Designing a minibinder against YjcQ

The target is the YjcQ protein from Eubacteriales, possibly a single domain of it, with this sequence: MSKDDIEVIEYKILKYLYESIKAGHRAALSEVAWHCELFDITRDYWLYIMHDLIERELVSGLKYVDAKDMESVLKVGTFAITQVGREYLKENNLMQKVKSLLGEAFKITLGGVIGRL

The binder is a helical miniprotein of 79 residues, which starts as: QKSPEELFEELKKQYEKTVESGDEEESEKLAEDLLETFKSLPPDTLIAVLAAGMPLADSELAKDLADNIAFFIQMIKSQ

The two are predicted to dock like this:
């Protein structure tokens, strides 16, 4: 399992959103964008991952939008992990494997994209 | 002709329609229209709109719009 495998990226996004809710932090898209503190991946791969999260209803408050010659994501409500997403994070075998591989060294700092914009 | 503050308020009205649509097909169309509106604006205009709008963002709706504009600027810069 490699650092940029889809399961690792999905775990990091879902975990960030879960920590955000617990702390009362309103998560911004930039905080989990393709060049964020949690990972550094290509834009097109990030879009693929976000589409997967949205279609599987693991996150809410987003729409995947295809406007002619540009695909993007829009925040159309509270960007949050869903109940299905929390169950997936806690009970899915691959998510538990990712959790174990990352271990205690993986730390989340909410709003940690300071200076990126 | 419009100031960045006026543009932010216009975008906020458009964004509100997108967020408040109860019909999925209509909401999807409105979201596409909003993205097309962002695409139609020069990048420097979007940056000015964001800078003017952030101090005016006193509601969750306005803050979410600002987040969307900031994200879109990142999207087009990375092309």
């Amino acid at each position: 399992m490699s650092k940029d495998d889809i399961e690792v990226i999905e775990y990091k996004i879902l975990k960030y959103l879960y920590e955000s809710i617990k702390a009362g932090h309103r998560a911004a898209l930039s905080e989990v964008a393709w060049h964020c503190e949690l990972f550094d991946i290509t834009r097109d791969y990030w879009l693929y991952i976000m589409h997967d999260l949205i279609e599987r209803e693991l996150v809410s408050g987003l729409k995947y939008v295809d406007a002619k010659d540009m695909e993007s994501v829009l925040k159309v409500g509270t960007f949050a992990i869903t109940q299905v997403g929390r169950e997936y994070l806690k009970e899915n075998n691959l998510m538990q494997k990712v959790k174990s591989l990352l271990g205690e060294a993986f730390k989340i700092t909410l709003g940690g994209v300071i200076g990126r914009l | 002709q419009k100031s960045p503050e006026e543009l932010f308020e216009e975008l906020k009205k458009q964004y509100e329609k997108t967020v408040e649509s109860g019909d999925e097909e209509e909401s999807e169309k409105l979201a596409e229209d909003l993205l097309e509106t962002f695409k139609s604006l020069p990048p420097d205009t979007l940056i000015a709109v964001l800078a003017a709008g952030m101090p005016l963002a006193d509601s969750e709706l306005a803050k979410d719009l600002a987040d969307n504009i900031a994200f879109f600027i990142q999207m087009i810069k990375s092309q």

The target site has two neighboring parts. Its strands present nonpolar V65, A67, M70 and L74, bordered by the charges of K63, D69 and K75. Its helices and nearby loops contribute L29, S30, W34 and W46, along with R26 and R43. All structures and binding outcomes here come from computation, and none has been measured.

In the starting design, binder helix 2 lays L35 against the strands and extends K39 to target D69. Helix 4 pairs E60, D64 and D67 with the target's positive charges, hydrogen-bonds N68 to the backbone of target K75, and rests F71 against target L29, W34 and W46. Each variant is compared with the template, the best design so far. Changes are always in the binder, and target residues are labeled as such.

The first variant combines E28M, A66V and F71I, and it scores above the starting design. M28 lies against target K63, which the glutamate only grazed, while position 66 has no lasting target contact before or after. I71 gives up both tryptophans and sits on target L29 and S30, and binder D67 gains hydrogen bonds to target S30. A smaller residue at 71 may let the helix settle there, though no single change can be credited. All three pass into the new template.

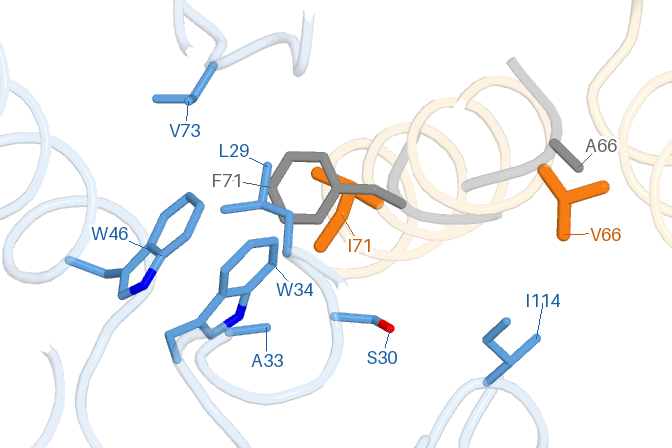
F71I and A66V near target L29, S30, W34 and W46, with old side chains in gray, new ones in orange and target residues in blue. Here and below, any dashes link polar atoms that lie close in one sampled model; the description keeps to bonds found in a majority of the models.

With D64Q, N68H and K77R, the design scores far below the template. It has no reliable predicted placement, so only the old contacts can be read. Glutamine lacks the charge that D64 uses to pair with target R26 and K75, and histidine may not reproduce the backbone hydrogen bond of N68. Binder K77 has no steady partner on the target, making it a less likely cause.

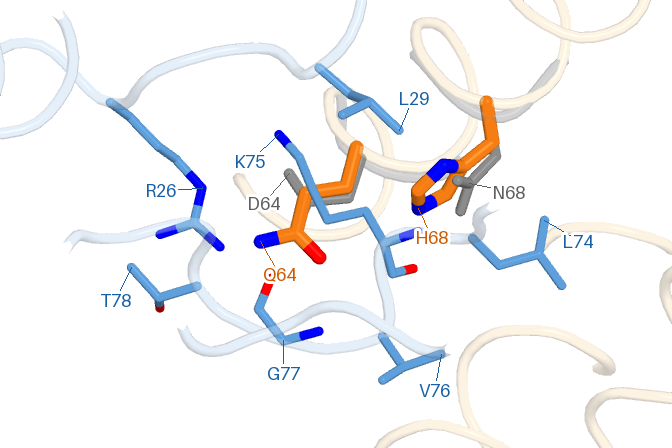
N68H and D64Q, overlaid on the template's pose, near target R26, L74 and K75.

L35P, D67H and A70Q also score far below the template, leaving the binder's position uncertain. Proline lacks a backbone amide hydrogen and probably disturbs helix 2 just where L35 meets target V65, A67 and S72. Histidine replaces an aspartate that bonds to target L29, S30 and K75. Either loss could matter, whereas A70 has no regular contact to lose.

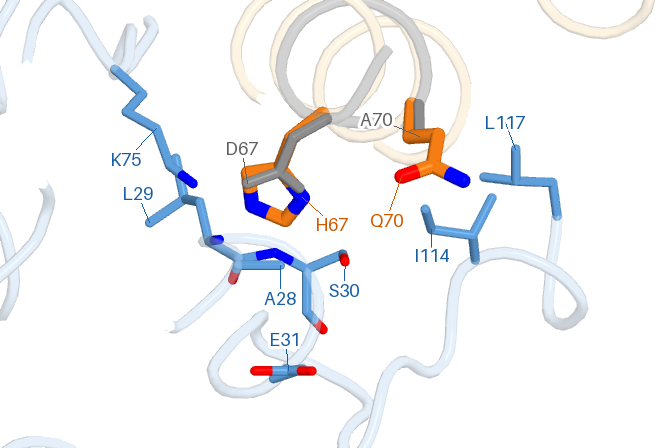
D67H and A70Q, placed on the template's pose, beside target A28, L29 and S30.

A variant carrying Y15L, K39N and D67F scores far below the template. Each original side chain hydrogen-bonds to the target's backbone: Y15 at target K75, K39 at target A67, and D67 at target L29 and S30. L15 and F67 hardly reach the target, and N39 rests on target M70 without the salt bridge to target D69. The likely cost is the loss of these directional bonds, which nonpolar side chains in particular cannot supply.

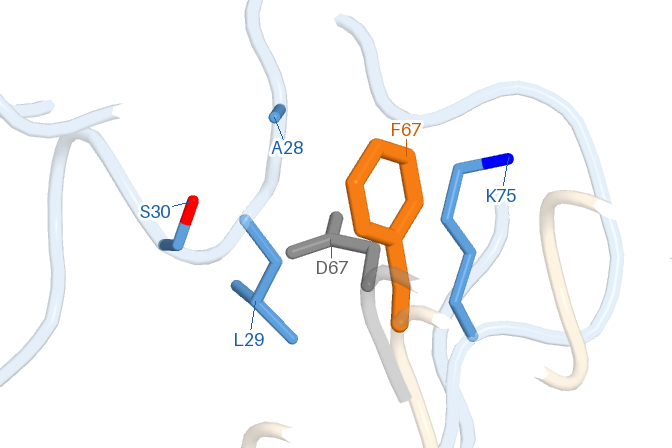
D67F beside target A28, L29, S30 and K75.

Together, L35V, M54K and I71V score above the template. V35 keeps target V65 and A67 and trades polar target S72 for nonpolar target L74. V71 holds target L29 and S30 with one carbon fewer, and position 54 stays out of steady contact. A few packing contacts of binder E36 and D67 disappear, so the gain may reflect a better fit of compact side chains. This variant becomes the template.

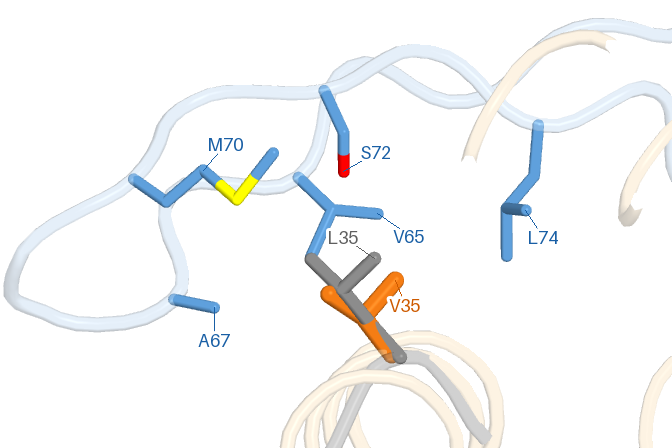
L35V among target V65, A67, S72 and L74.

The combination of S27L, E60L and F72Y scores far below the new template. Leucine at 60 cannot keep the salt bridge to target R26. F72 rests on target M70, but tyrosine only brushes it, perhaps because the added hydroxyl suits that nonpolar spot poorly. Binder M75 loses the same methionine, and position 27 remains marginal.

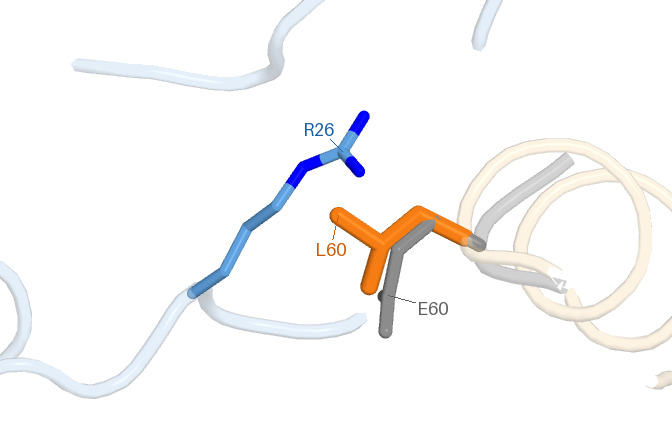
E60L next to target R26.

E32I, V71Y and Q74W give a design that scores below the template. I32 retains the contact with target V65. Y71 reaches target W34, W46 and V73 but leaves target S30, while W74 keeps target W34 and adds target I114 and L117. Meanwhile binder D67 loses its bond to the backbone of target S30, and binder K39 shifts its bond from target A67 to target K68. The large rings may displace the polar anchors, which agrees with the earlier gain when F71 is replaced.

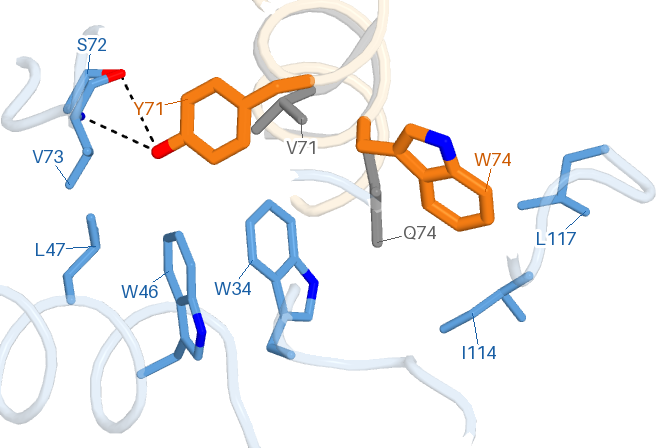
V71Y and Q74W among target W34, W46, V73, I114 and L117.

When E36Q, K39F and N68F are introduced, the variant scores below the template. Q36 makes fuller contact with target A67, F39 lies on target M70 and F68 on target L74. However, the phenylalanines forfeit the bonds to the backbone of target A67 and K75 and the salt bridge to target D69, and binder E60 parts from target R26. The new packing apparently does not repay these losses.

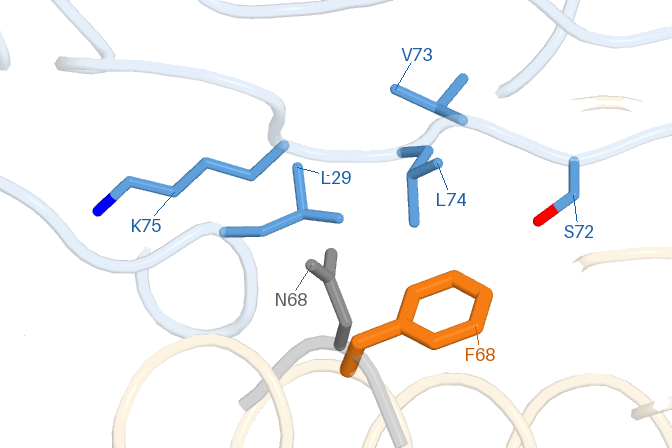
N68F near target V73, L74 and K75.

Changing the template by S27D, M28E and L61I yields a score below it. Restoring glutamate at 28 loosens the contact with target K63, and D27 only skims that lysine, as the serine did. Neither acid forms a salt bridge, so a nearby opposite charge does not guarantee pairing. Position 61 has no lasting contact either way. The result supports a role for M28 without isolating it.

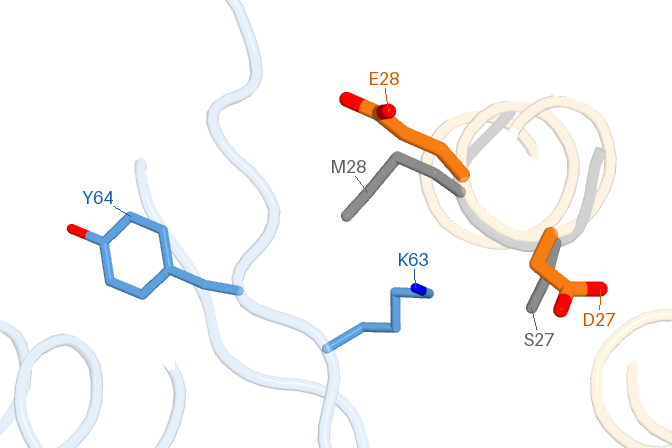
M28E and S27D beside target K63 and Y64.

The variant with E32F, F72Q and S78T scores below the template. F32 adds target A67 to its contact with target V65. Q72 exchanges packing on target M70 for a hydrogen bond to target S72, and binder M75 and I76 lose that methionine too. T78 drops the hydrogen bonds that S78 makes with target W34 and R43. A looser fit at the binder's C-terminal end plausibly outweighs the additions.

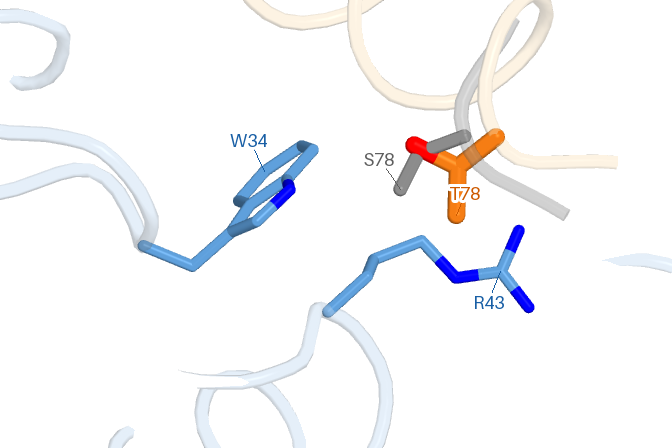
S78T between target W34 and R43.

S27A, K39I and F72I score far below the template, and no dependable pose emerges. S27 is peripheral, so the other changes are likelier causes. Isoleucine at 39 can neither pair with target D69 nor donate a side-chain hydrogen bond to target A67, and at 72 it may be too short to cover target M70.

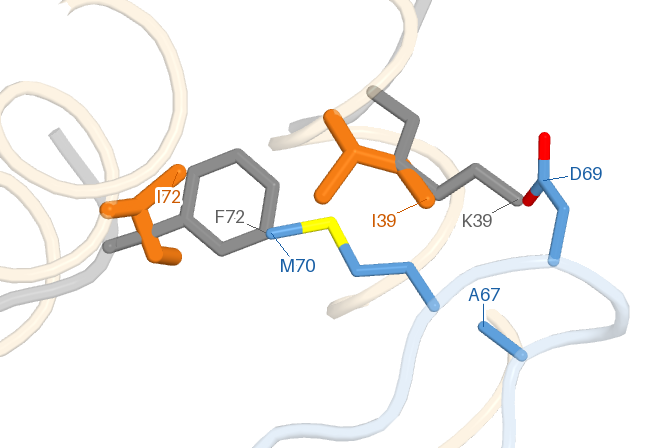
K39I and F72I, superimposed on the template's pose, near target A67, D69 and M70.

With V19A, L34F and N68D, the score falls far below the template's. A19 nearly loses target V76, F34 gains a firmer contact with target L74, and D68 keeps the asparagine's contacts, including the modelled backbone hydrogen bond. These contacts do not explain so large a drop. One possibility is the cost of partly burying a charge at 68.

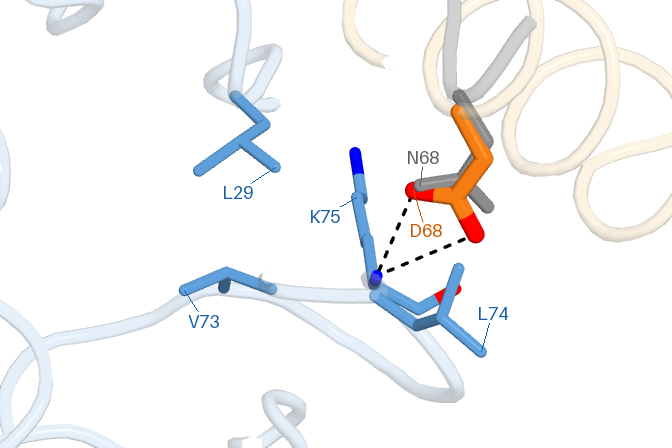
N68D beside target L29, L74 and K75.

A31V, K39L and D67L likewise score far below the template. The complex cannot be modelled with confidence, but leucine side chains cannot make the bonds that K39 forms with target A67 and D69, or that D67 forms with target L29 and S30. Removing polar anchors from both parts of the site probably matters more than enlarging A31, which only grazes the strands.

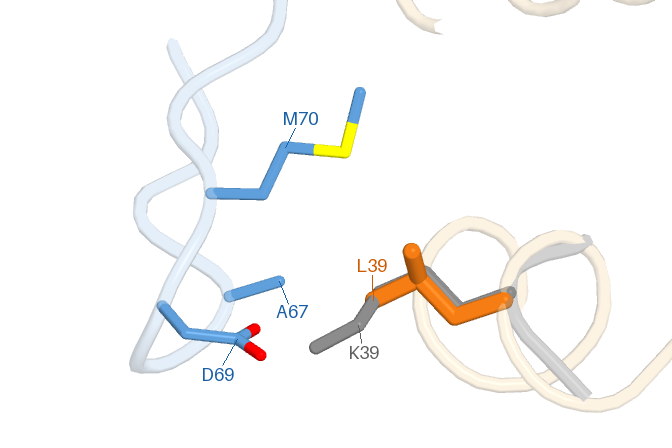
K39L, set on the template's pose, near target A67, D69 and M70.

A design bearing V35F, D64W and S78Y scores far below the template, again without a trustworthy placement. Phenylalanine may crowd the patch of target V65, A67 and L74 where valine fits. Tryptophan removes the salt bridges to target R26 and K75, and tyrosine may be too large for the serine's place by target W34 and R43.

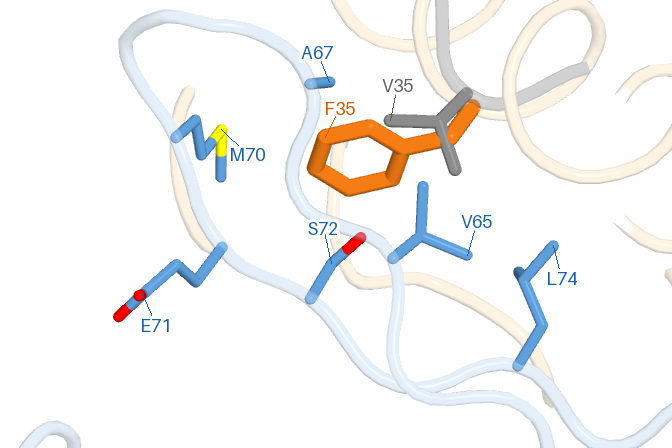
V35F, overlaid on the template's pose, among target V65, A67 and L74.

T18W, E60K and N68E together score far below the template, and the new contacts cannot be reliably predicted. Lysine at 60 would turn an attraction to target R26 into repulsion. Glutamate adds length and charge where N68 meets the backbone of target K75, and tryptophan adds bulk where T18 lightly touches target V76.

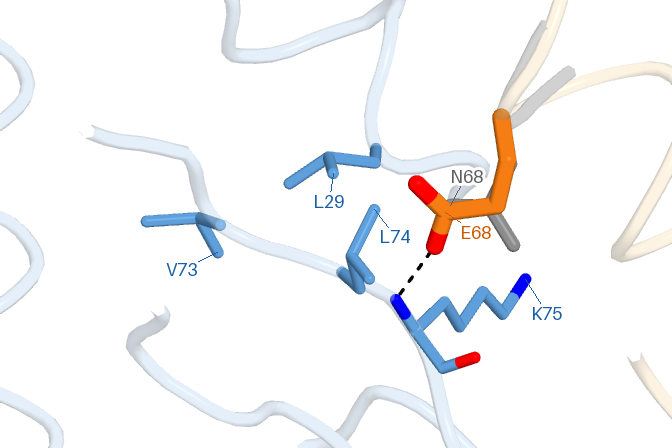
N68E near target L29, V73, L74 and K75.

The variant combining Y15F, A31M and Q74M scores below the template. Without its hydroxyl, residue 15 loses the hydrogen bond to the backbone of target K75. M31 spreads across target K63, V65, L74 and V76, but binder M28 loses target K63 and binder V35 loses target V65, suggesting competition for the same surface. M74 keeps target W34 and adds target A33, which is evidently not enough to compensate.

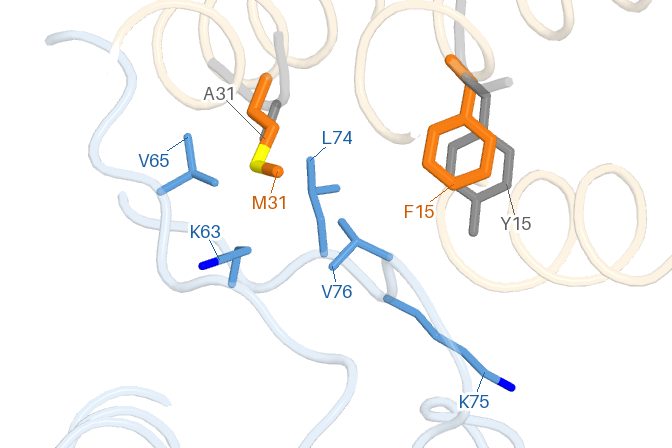
A31M and Y15F beside target K63, V65, L74, K75 and V76.

The best design overall carries E28M, L35V, M54K, A66V and F71V. It scores above the start and has a confidently predicted interface. Its sequence is: QKSPEELFEELKKQYEKTVESGDEEESMKLAEDLVETFKSLPPDTLIAVLAAGKPLADSELAKDLVDNIAVFIQMIKSQ

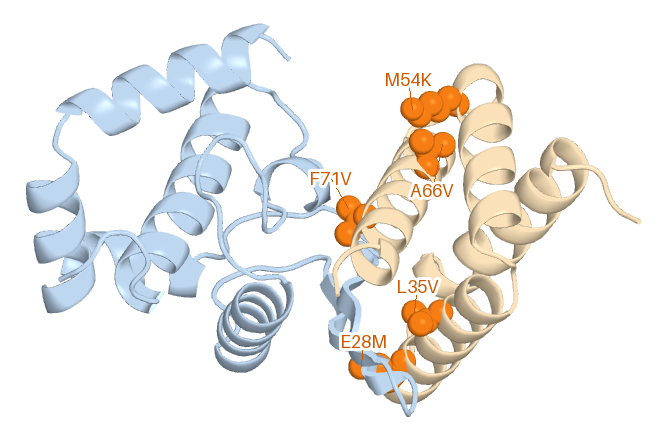
The whole final complex, with the target in pale blue, the binder in pale orange and side chains that differ from the start as orange spheres.

For this target, the predictions favor a binder that keeps its polar anchors. Binder Y15, K39, D67 and N68 hydrogen-bond to the target's backbone, acids at 60 and 64 meet the positive patch of target R26 and K75, and binder K39 pairs with target D69. Around these, they favor compact valines at binder positions 35 and 71, methionine at 28, phenylalanine at 72 against target M70, and a small serine at 78. Because the changes come in groups, each preference is an inference. The things to avoid appear to be nonpolar replacements for the anchors, added charge at 68, reversed charge at 60, proline within helix 2, and bulky side chains that gain surface at the expense of existing hydrogen bonds.